A lone tyrosine, set on a helix beside a pair of isoleucines, is the only aromatic residue at this site on an AraC family transcriptional regulator from Bacteroidales. The binder is a nanobody (VHH). Every structure and binding effect described here comes from computation rather than experiment.

Target sequence: MDNGLTRDRTAEMIGTNRTYLSRVINEKTGMSFVNYLNSYRIEKALEILSDTDDDTPLKAIGPAVGFSSMSTFYKLFQEKVGMTPTKYRQKIIEISKNDNLTKSA

Starting nanobody: QVQLVESGGGLVQAGGSLRLSCAASGFTDIIIGMAWYRQAPGKEREWVAAIIVPSGKTRYADSVKGRFTISRDNAKNTVYLQMNSLKPEDTAVYYCNVKTITRSGVILDYWGQGTQVTVSA

Co-folded model of the target and the binder:
């Protein structure tokens, strides 16, 4: 493992990389870095909510995927997904319970 | 526009292998599941294998466990079915299925055209 200056170098590198990444992301996607990161975080929340064996409480999912504010998590989830995390998880459970992923159309 | 493009079917001898592919494109709703179904002549369409797209969890019909593997390329929304140790009873038209959830919570099913798999004795 590297020396005791790794934390300071990481902060400097993150800052520099964040500015460069923001420009590249905006040029390629039309999104700010923050919007891109939050879209990724919502995708990770969908992974957790779609796993019927994962019973992580809804209040723990936002922090687990990087949101510091539960209201921000719920707002962005609703905006991106179109429904609440509760409703989404319920729909996945219903489909899995009724074998809809395994039934003929 | 939504498209499901299946490939990889064909004629193979018993004990052989085939790999089916299904490329999904044009979807704007969240894809929640991808699956393979099959229909032999004179039989009802039956489920073979499924993957829950966001989580990656897989499930298999008992008749194919240990022989078939479903997998997905997350970057391309392509699902595969690796079929090993094929038997004549695996002969069927294999269909790709995609399930989406709309913003209002409605589940929609999309089906491919099917690809023929024929396993000779």
């Amino acid at each position: 493992m590297d020396n005791g200056l790794t934390r300071d170098r990481t902060a400097e590198m993150i800052g520099t990389n964040r500015t460069y990444l923001s420009r590249v992301i905006n040029e390629k996607t039309g999104m700010s870095f923050v919007n891109y990161l939050n879209s990724y975080r919502i995708e990770k929340a969908l992974e957790i909510l779609s796993d019927t064996d994962d019973d992580t409480p809804l209040k723990a999912i936002g922090p687990a995927v990087g949101f510091s504010s539960m209201s921000t998590f719920y707002k962005l989830f609703q905006e991106k997904v179109g429904m609440t995390p509760t409703k989404y998880r319920q729909k996945i459970i219903e489909i899995s319970k009724n074998d809809n992923l395994t039934k003929s159309a | 526009q939504v498209q499901l493009v299946e490939s990889g079917g064909g004629l193979v001898q018993a004990g052989g292998s085939l790999r089916l592919s299904c490329a999904a494109s044009g979807f704007t709703d969240i894809i929640i599941g991808m699956a393979w179904y099959r229909q032999a002549p004179g039989k009802e369409r039956e489920w073979v294998a499924a993957i829950i797209v966001p989580s990656g969890k897989t499930r298999y019909a008992d008749s194919v466990k240990g022989r078939f593997t479903i997998s997905r390329d997350n970057a391309k929304n392509t699902v595969y079915l690796q079929m090993n140790s094929l038997k004549p009873e695996d002969t069927a038209v294999y269909y790709c299925n995609v399930k989406t959830i709309t913003r209002s919570g409605v589940i929609l099913d999309y089906w491919g055209q099917g690809t023929q798999v024929t396993v000779s004795a």

Residues are numbered sequentially along each chain, not by an antibody scheme. At the start, that tyrosine, target Y88, meets binder I32. All three binding loops (CDR1, CDR2 and CDR3) touch the target, as does part of the framework.

## Variant 1: K99→F

Binder K99, in CDR3, rests against target L101. With phenylalanine in its place, the nanobody is predicted to bind far less tightly than the starting design. No reliable model of the complex emerges, so the new contacts are unknown and the cause remains open. The lysine stays.

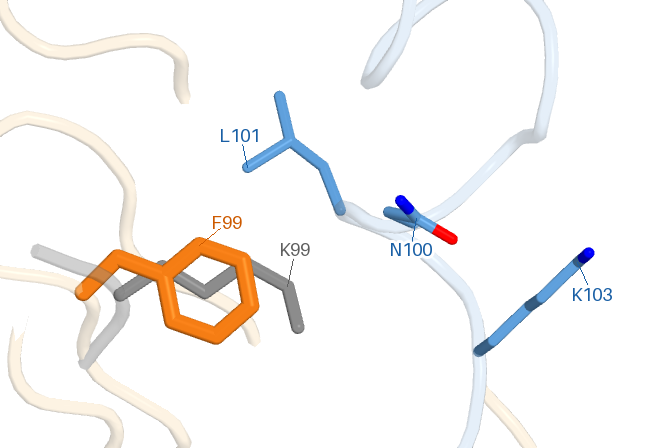
Binder K99→F is laid onto the earlier pose near target N100, L101 and K103, with the old side chain gray, the new one orange and target residues blue. Here and below, any dashes link polar atoms that lie close in one sampled model; some don't hold up in repeat predictions, and the text doesn't count them.

## Variant 2: I30→R

Binder I30, in CDR1, makes a nonpolar contact with target V81. When it becomes arginine, predicted binding gets better, making this the best design so far. The pose shifts, and R30 forms a salt bridge with target E43 while lying against L46. Binder W47 also gains target D99, and binder I52 and K99 reach target I95. Arginine probably suits this spot because it offers a charged tip to the acid and a hydrocarbon stem to the leucine.

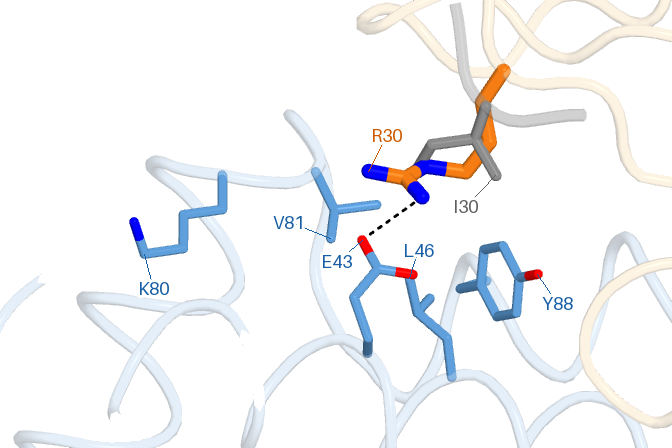
Binder I30→R is shown with target E43, L46, K80, V81 and Y88.

## Variant 3: K57→F

Binder K57, in CDR2, forms salt bridges with D51 and D53 in a target loop. Replacing it with phenylalanine destabilizes the modelled complex. The ring leans on target D53 but cannot pair with its charge, a loss that seems to outweigh packing gained elsewhere. The lysine is kept.

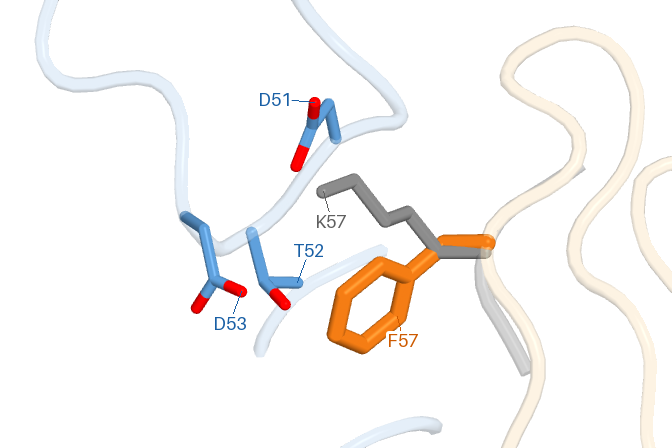
Binder K57→F is shown with target D51, T52 and D53.

## Variant 4: I101→P

Binder I101, in CDR3, sits against target M83 and K91. Proline here leaves predicted binding about where it was. It only grazes target V81 and M83, and binder I32 and I52 lose contact with target I95. The contacts do not explain why these losses cost so little. The replacement is not carried forward.

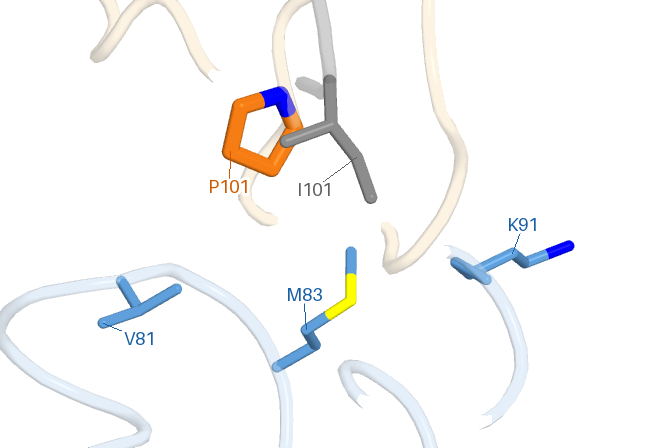
Binder I101→P is shown with target V81, M83 and K91.

## Variant 5: G33→R

Binder G33, in CDR1, has no lasting contact with the target. The arginine variant is expected to bind more strongly and becomes the best design so far. R33 lies along target I95 and forms a salt bridge with target D99. These additions apparently more than repay the contacts that binder I32 loses with target Y88 and I92, and binder I52 with target I95.

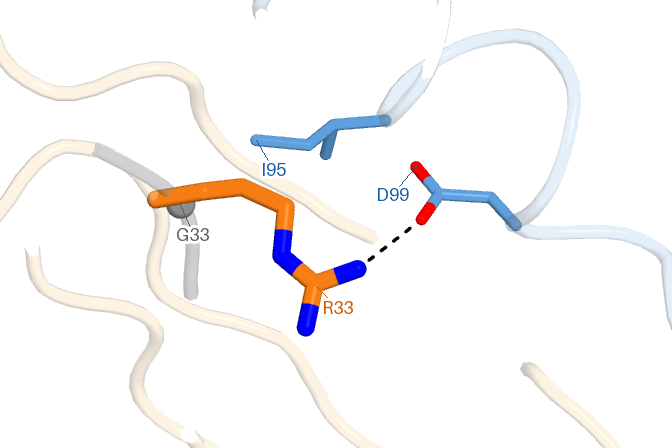
Binder G33→R is shown with target I95 and D99.

## Variant 6: I32→M/I52→F/T102→G

Binder I32 (CDR1) now only brushes target Y88, I92 and I95, binder I52 (CDR2) touches target S50, and binder T102 (CDR3) skims target V81 and G82. The triple variant is predicted to bind more tightly than the best design so far and takes its place.

M32 settles against target Y88 and I95, F52 spans target T52, I92, I95 and S96, and G102 remains peripheral. Binder Y37 gains a hydrogen bond to target D99, while binder K57 loses its salt bridge to target D51. Fuller coverage of the nonpolar helix face is the likely benefit, but this variant alone cannot apportion credit.

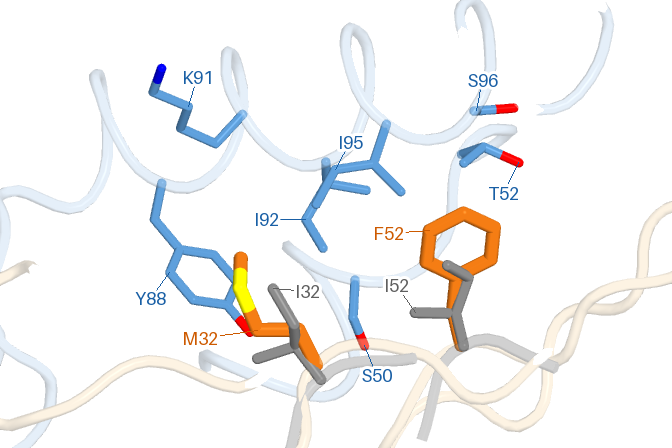
Binder I32→M/I52→F is shown with target S50, T52, Y88, K91, I92, I95 and S96.

## Variant 7: F52→I

Binder F52, which covers target T52, I92, I95 and S96, returns to isoleucine. Predicted binding gets much worse. The smaller side chain scarcely reaches the helix, and the hydrogen bond from binder Y37 to target D99 disappears. This reversal isolates position 52 and suggests that the broad ring fills a space isoleucine cannot. F52 stays.

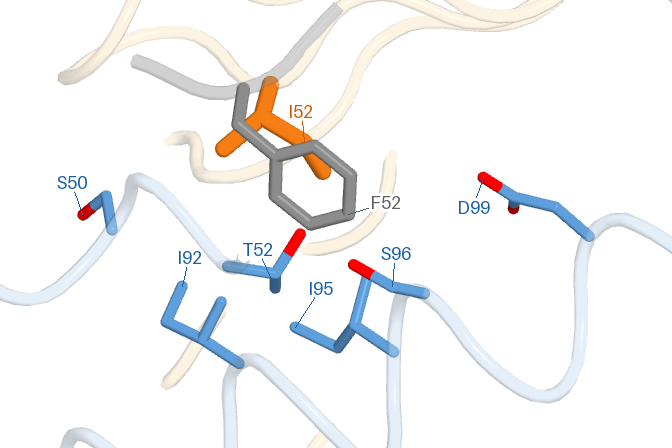
Binder F52→I is shown with target S50, T52, I92, I95, S96 and D99.

## Variant 8: G102→D

Binder G102 has only glancing contact with target V81 and G82. Aspartate leaves the computed stability of the complex essentially unchanged. It is just as loosely engaged, so its charge probably has little to act on. Glycine is retained.

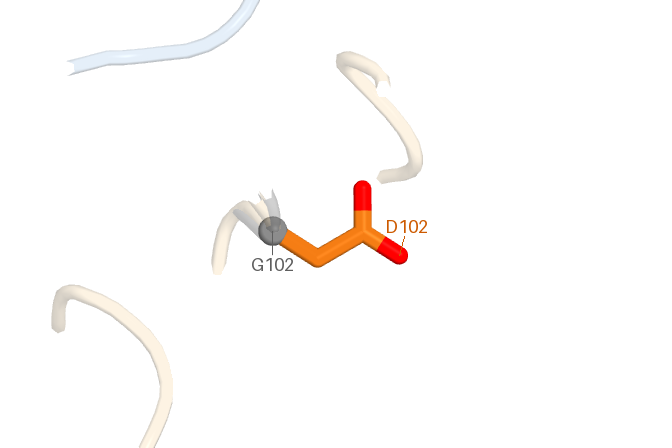
Binder G102→D is shown, with no target residue close enough to draw.

## Variant 9: I101→L

Binder I101 now lies against target M83 and Y88. Its isomer leucine impairs predicted binding and is set aside. L101 keeps those partners and adds target V81, so the contacts do not account for the decline. Touching more residues need not mean fitting better.

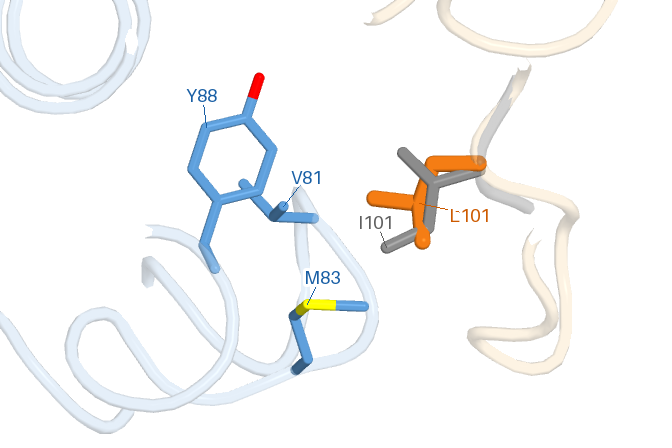
Binder I101→L is shown with target V81, M83 and Y88.

## Variant 10: R30→I/F52→I/G102→T

Three binder residues revert: R30, which engages target E43 and L46; F52, which covers target T52, I92, I95 and S96; and G102, which skims target V81 and G82. The variant is expected to bind less strongly and is dropped.

I30 trades the salt bridge for contact with target V81, I52 meets only target S50 and I92, and binder T102 stays peripheral. Earlier variants point to positions 30 and 52 as the likely causes, though it is unclear why the penalty is milder than for F52→I alone.

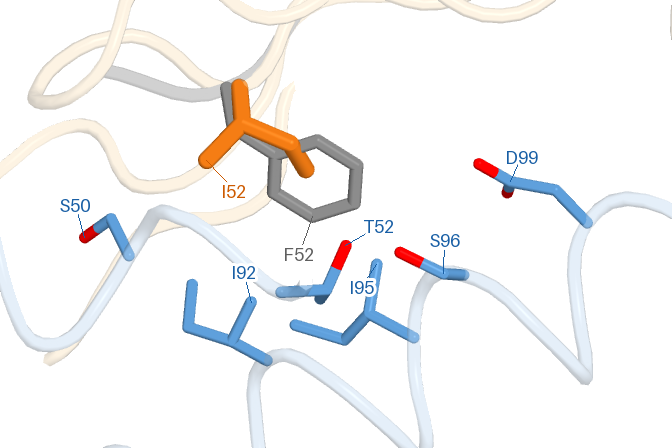
The binder's F52→I replacement is shown with target S50, T52, I92, I95, S96 and D99.

## Variant 11: P54→Q

Binder P54, in CDR2, rests on target L46 and E47. The glutamine variant is predicted to bind less tightly than the best design so far. Q54 keeps only L46, binder S55 loses hydrogen bonds to target S50, and binder F52 leaves target T52. Proline, which is retained, may hold the loop in a shape that positions its neighbors.

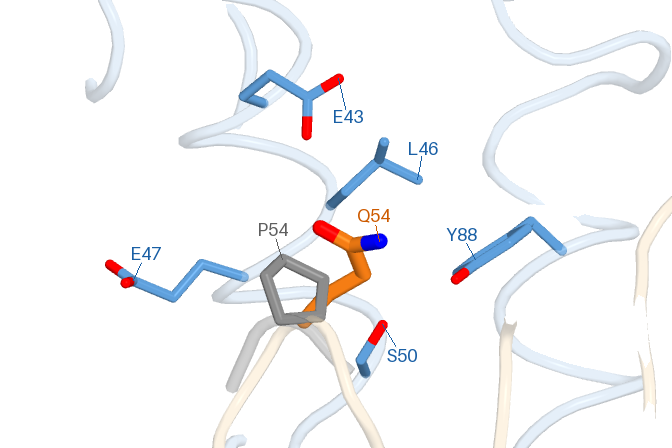
Binder P54→Q is shown with target E43, L46, E47, S50 and Y88.

## Variant 12: R59→Y

Binder R59, in CDR2, hardly reaches target T52 and S96. With tyrosine there, predicted binding gets worse. Y59 lies against target S96 and D99 and hydrogen-bonds to the latter, so the new contacts offer no explanation. Losing a positive charge near target D53 and D99 is one possibility. The arginine stays.

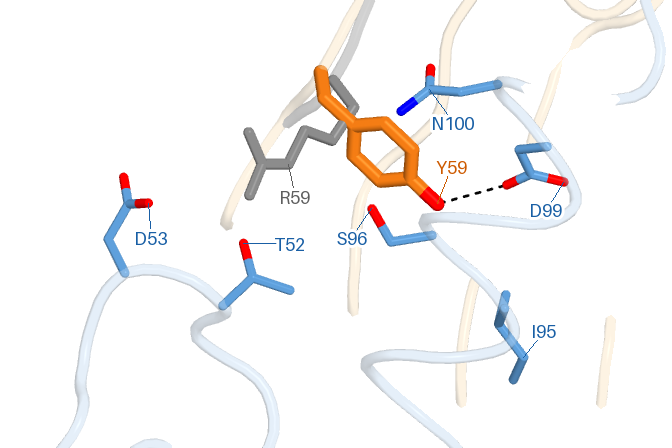
Binder R59→Y is shown with target T52, D53, I95, S96, D99 and N100.

## Variant 13: S55→A

Binder S55, in CDR2, touches target E47, S50 and D51, and hydrogen-bonds to S50 through both hydroxyl and backbone. Alanine leaves the modelled complex about as stable and is not adopted. It preserves the packing and the backbone hydrogen bond, which suggests that the hydroxyl adds little, perhaps because water serves it equally well.

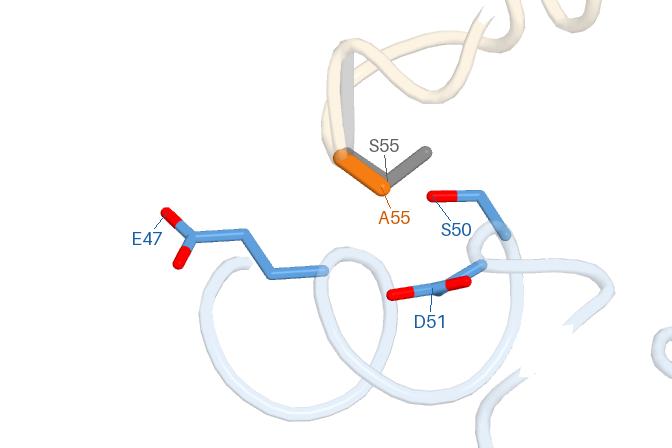
Binder S55→A is shown with target E47, S50 and D51.

## Variant 14: V53→A

Binder V53, in CDR2, only brushes target S50 and Y88. Trimming it to alanine does not appreciably move predicted binding. A53 gains a backbone hydrogen bond to target S50, but the side chain appears to matter little. Valine remains.

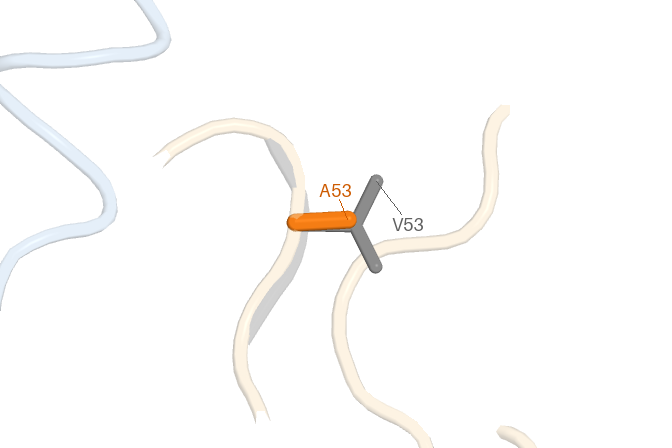
Binder V53→A is shown, with no target residue near enough to include.

## Variant 15: F52→N/S55→H/G105→A

Binder F52 covers target T52, I92, I95 and S96, binder S55 adjoins target E47, S50 and D51, and binder G105 (CDR3) grazes target G82 and M83. The triple variant is expected to bind far less strongly and is discarded.

The pose shifts. N52 and H55 hydrogen-bond to the backbone of target S50, while A105 meets target M83, K87 and K91, with a backbone hydrogen bond to K91. Losing the ring's nonpolar contacts is a plausible cause, given variant 7, but the other replacements may contribute.

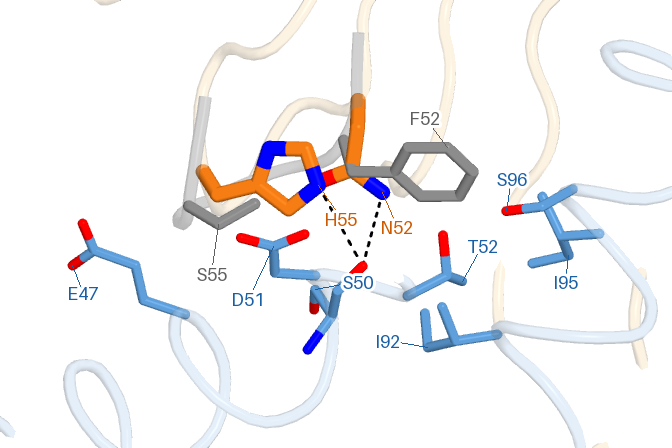
Binder F52→N/S55→H is shown with target E47, S50, D51, T52, I92, I95 and S96.

## Variant 16: P54→N

Binder P54, against target L46 and E47, now becomes asparagine. This variant is predicted to bind less tightly, so proline stays. N54 keeps L46 and adds a hydrogen bond to target E43. As with glutamine, however, binder F52 leaves target T52 and binder S55 loses its backbone bond to target S50, again suggesting that proline shapes the loop.

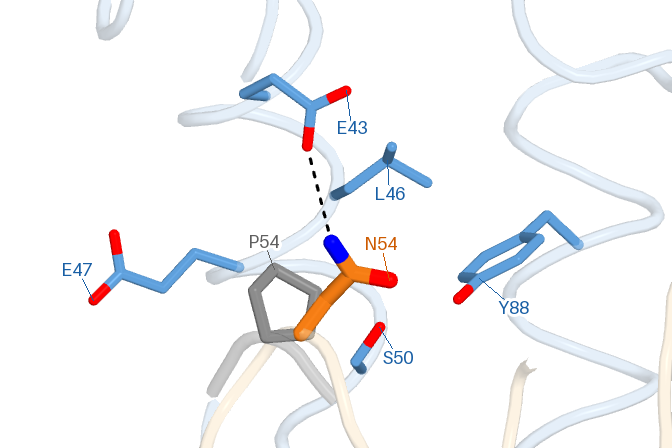
Binder P54→N is shown with target E43, L46, E47, S50 and Y88.

## Variant 17: S104→G

Binder S104, in CDR3, lightly touches target G82. With glycine, predicted binding stays about level. The position remains marginal, and gains elsewhere (binder M32 against target I92, and a backbone hydrogen bond from binder V53 to target Y88) bring no evident benefit. Serine is kept.

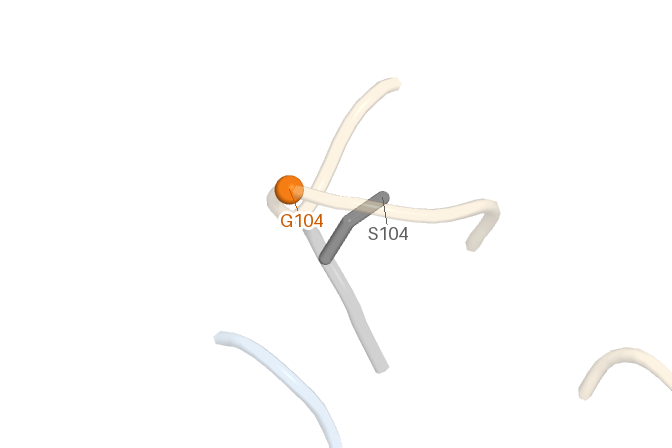
Binder S104→G is shown, with no target residue within drawing range.

## Variant 18: G102→I

Binder G102, at the fringe of target V81 and G82, becomes isoleucine. The computed stability of the complex is essentially unchanged, and glycine stays. Like threonine and aspartate, isoleucine hardly reaches the target from here, which probably explains the tolerance.

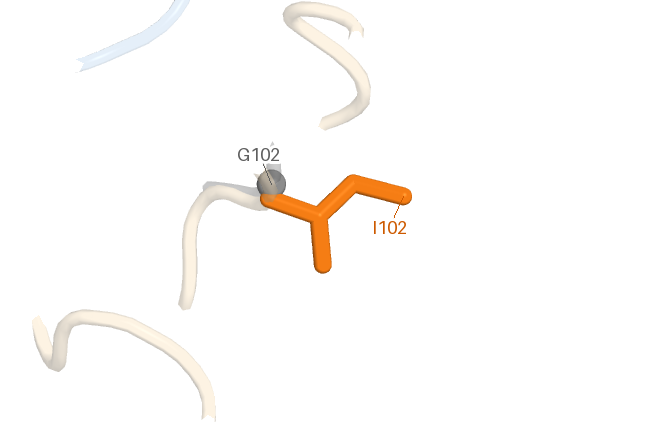
Binder G102→I is shown, with no target residue close enough to appear.

## Variant 19: R103→N

Binder R103, in CDR3, skims target E79, K80, V81 and G82. Asparagine makes little difference to predicted binding and is not adopted. It brushes the same stretch plus target Q78. The arginine has no salt bridge with E79, so there is probably little to lose.

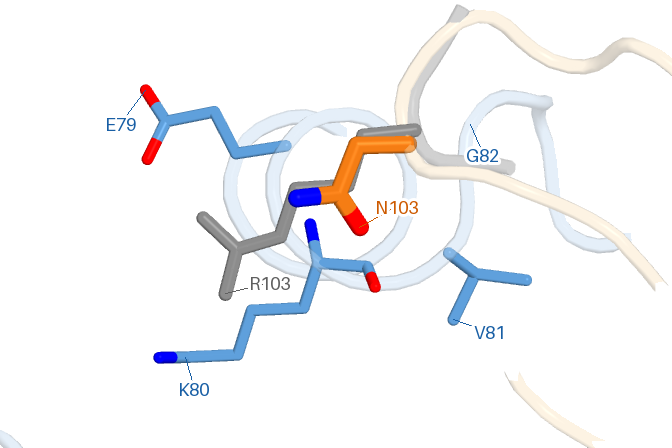
Binder R103→N is shown with target E79, K80, V81 and G82.

## What the target asks of a binder

The best design overall is variant 6, which carries I30→R/I32→M/G33→R/I52→F/T102→G. It is predicted to bind far better than the starting nanobody, and its interface is modelled with confidence.

Final nanobody: QVQLVESGGGLVQAGGSLRLSCAASGFTDRIMRMAWYRQAPGKEREWVAAIFVPSGKTRYADSVKGRFTISRDNAKNTVYLQMNSLKPEDTAVYYCNVKTIGRSGVILDYWGQGTQVTVSA

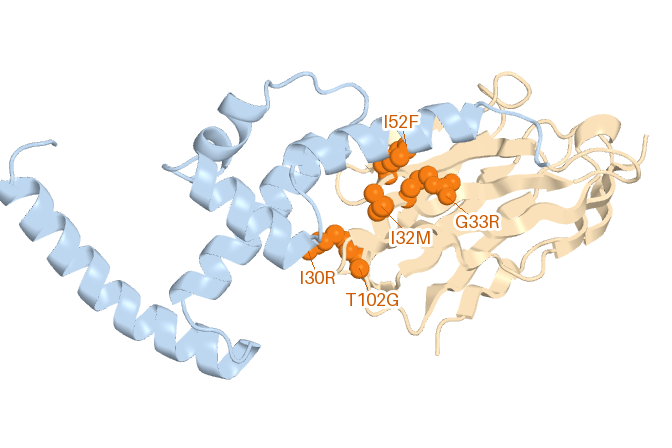
The final complex is shown with the target pale blue, the binder pale orange and the side chains that differ from the start as orange spheres.

The predictions favor a nonpolar center bordered by positive charge. The center calls for a large aromatic side chain at binder position 52, covering target I92 and I95. Binder M32 and I101 meet target Y88 nearby, although the methionine is never tested alone, and position 101 follows no simple rule: it tolerates proline in one design and suffers from leucine in a later one.

Around this center, the predictions favor long basic side chains facing the target's acids, with binder R30 at target E43, binder R33 at target D99 and binder K57 at target D53. They also favor proline at binder position 54, probably to keep CDR2 in shape.

The binder changes to avoid are a smaller side chain at 52, an amide at 54, and an aromatic ring in place of K57, R59 or, less certainly, K99. Binder positions 53, 55, 102, 103 and 104 accept the single replacements tried with little predicted effect, and so appear to offer the most freedom.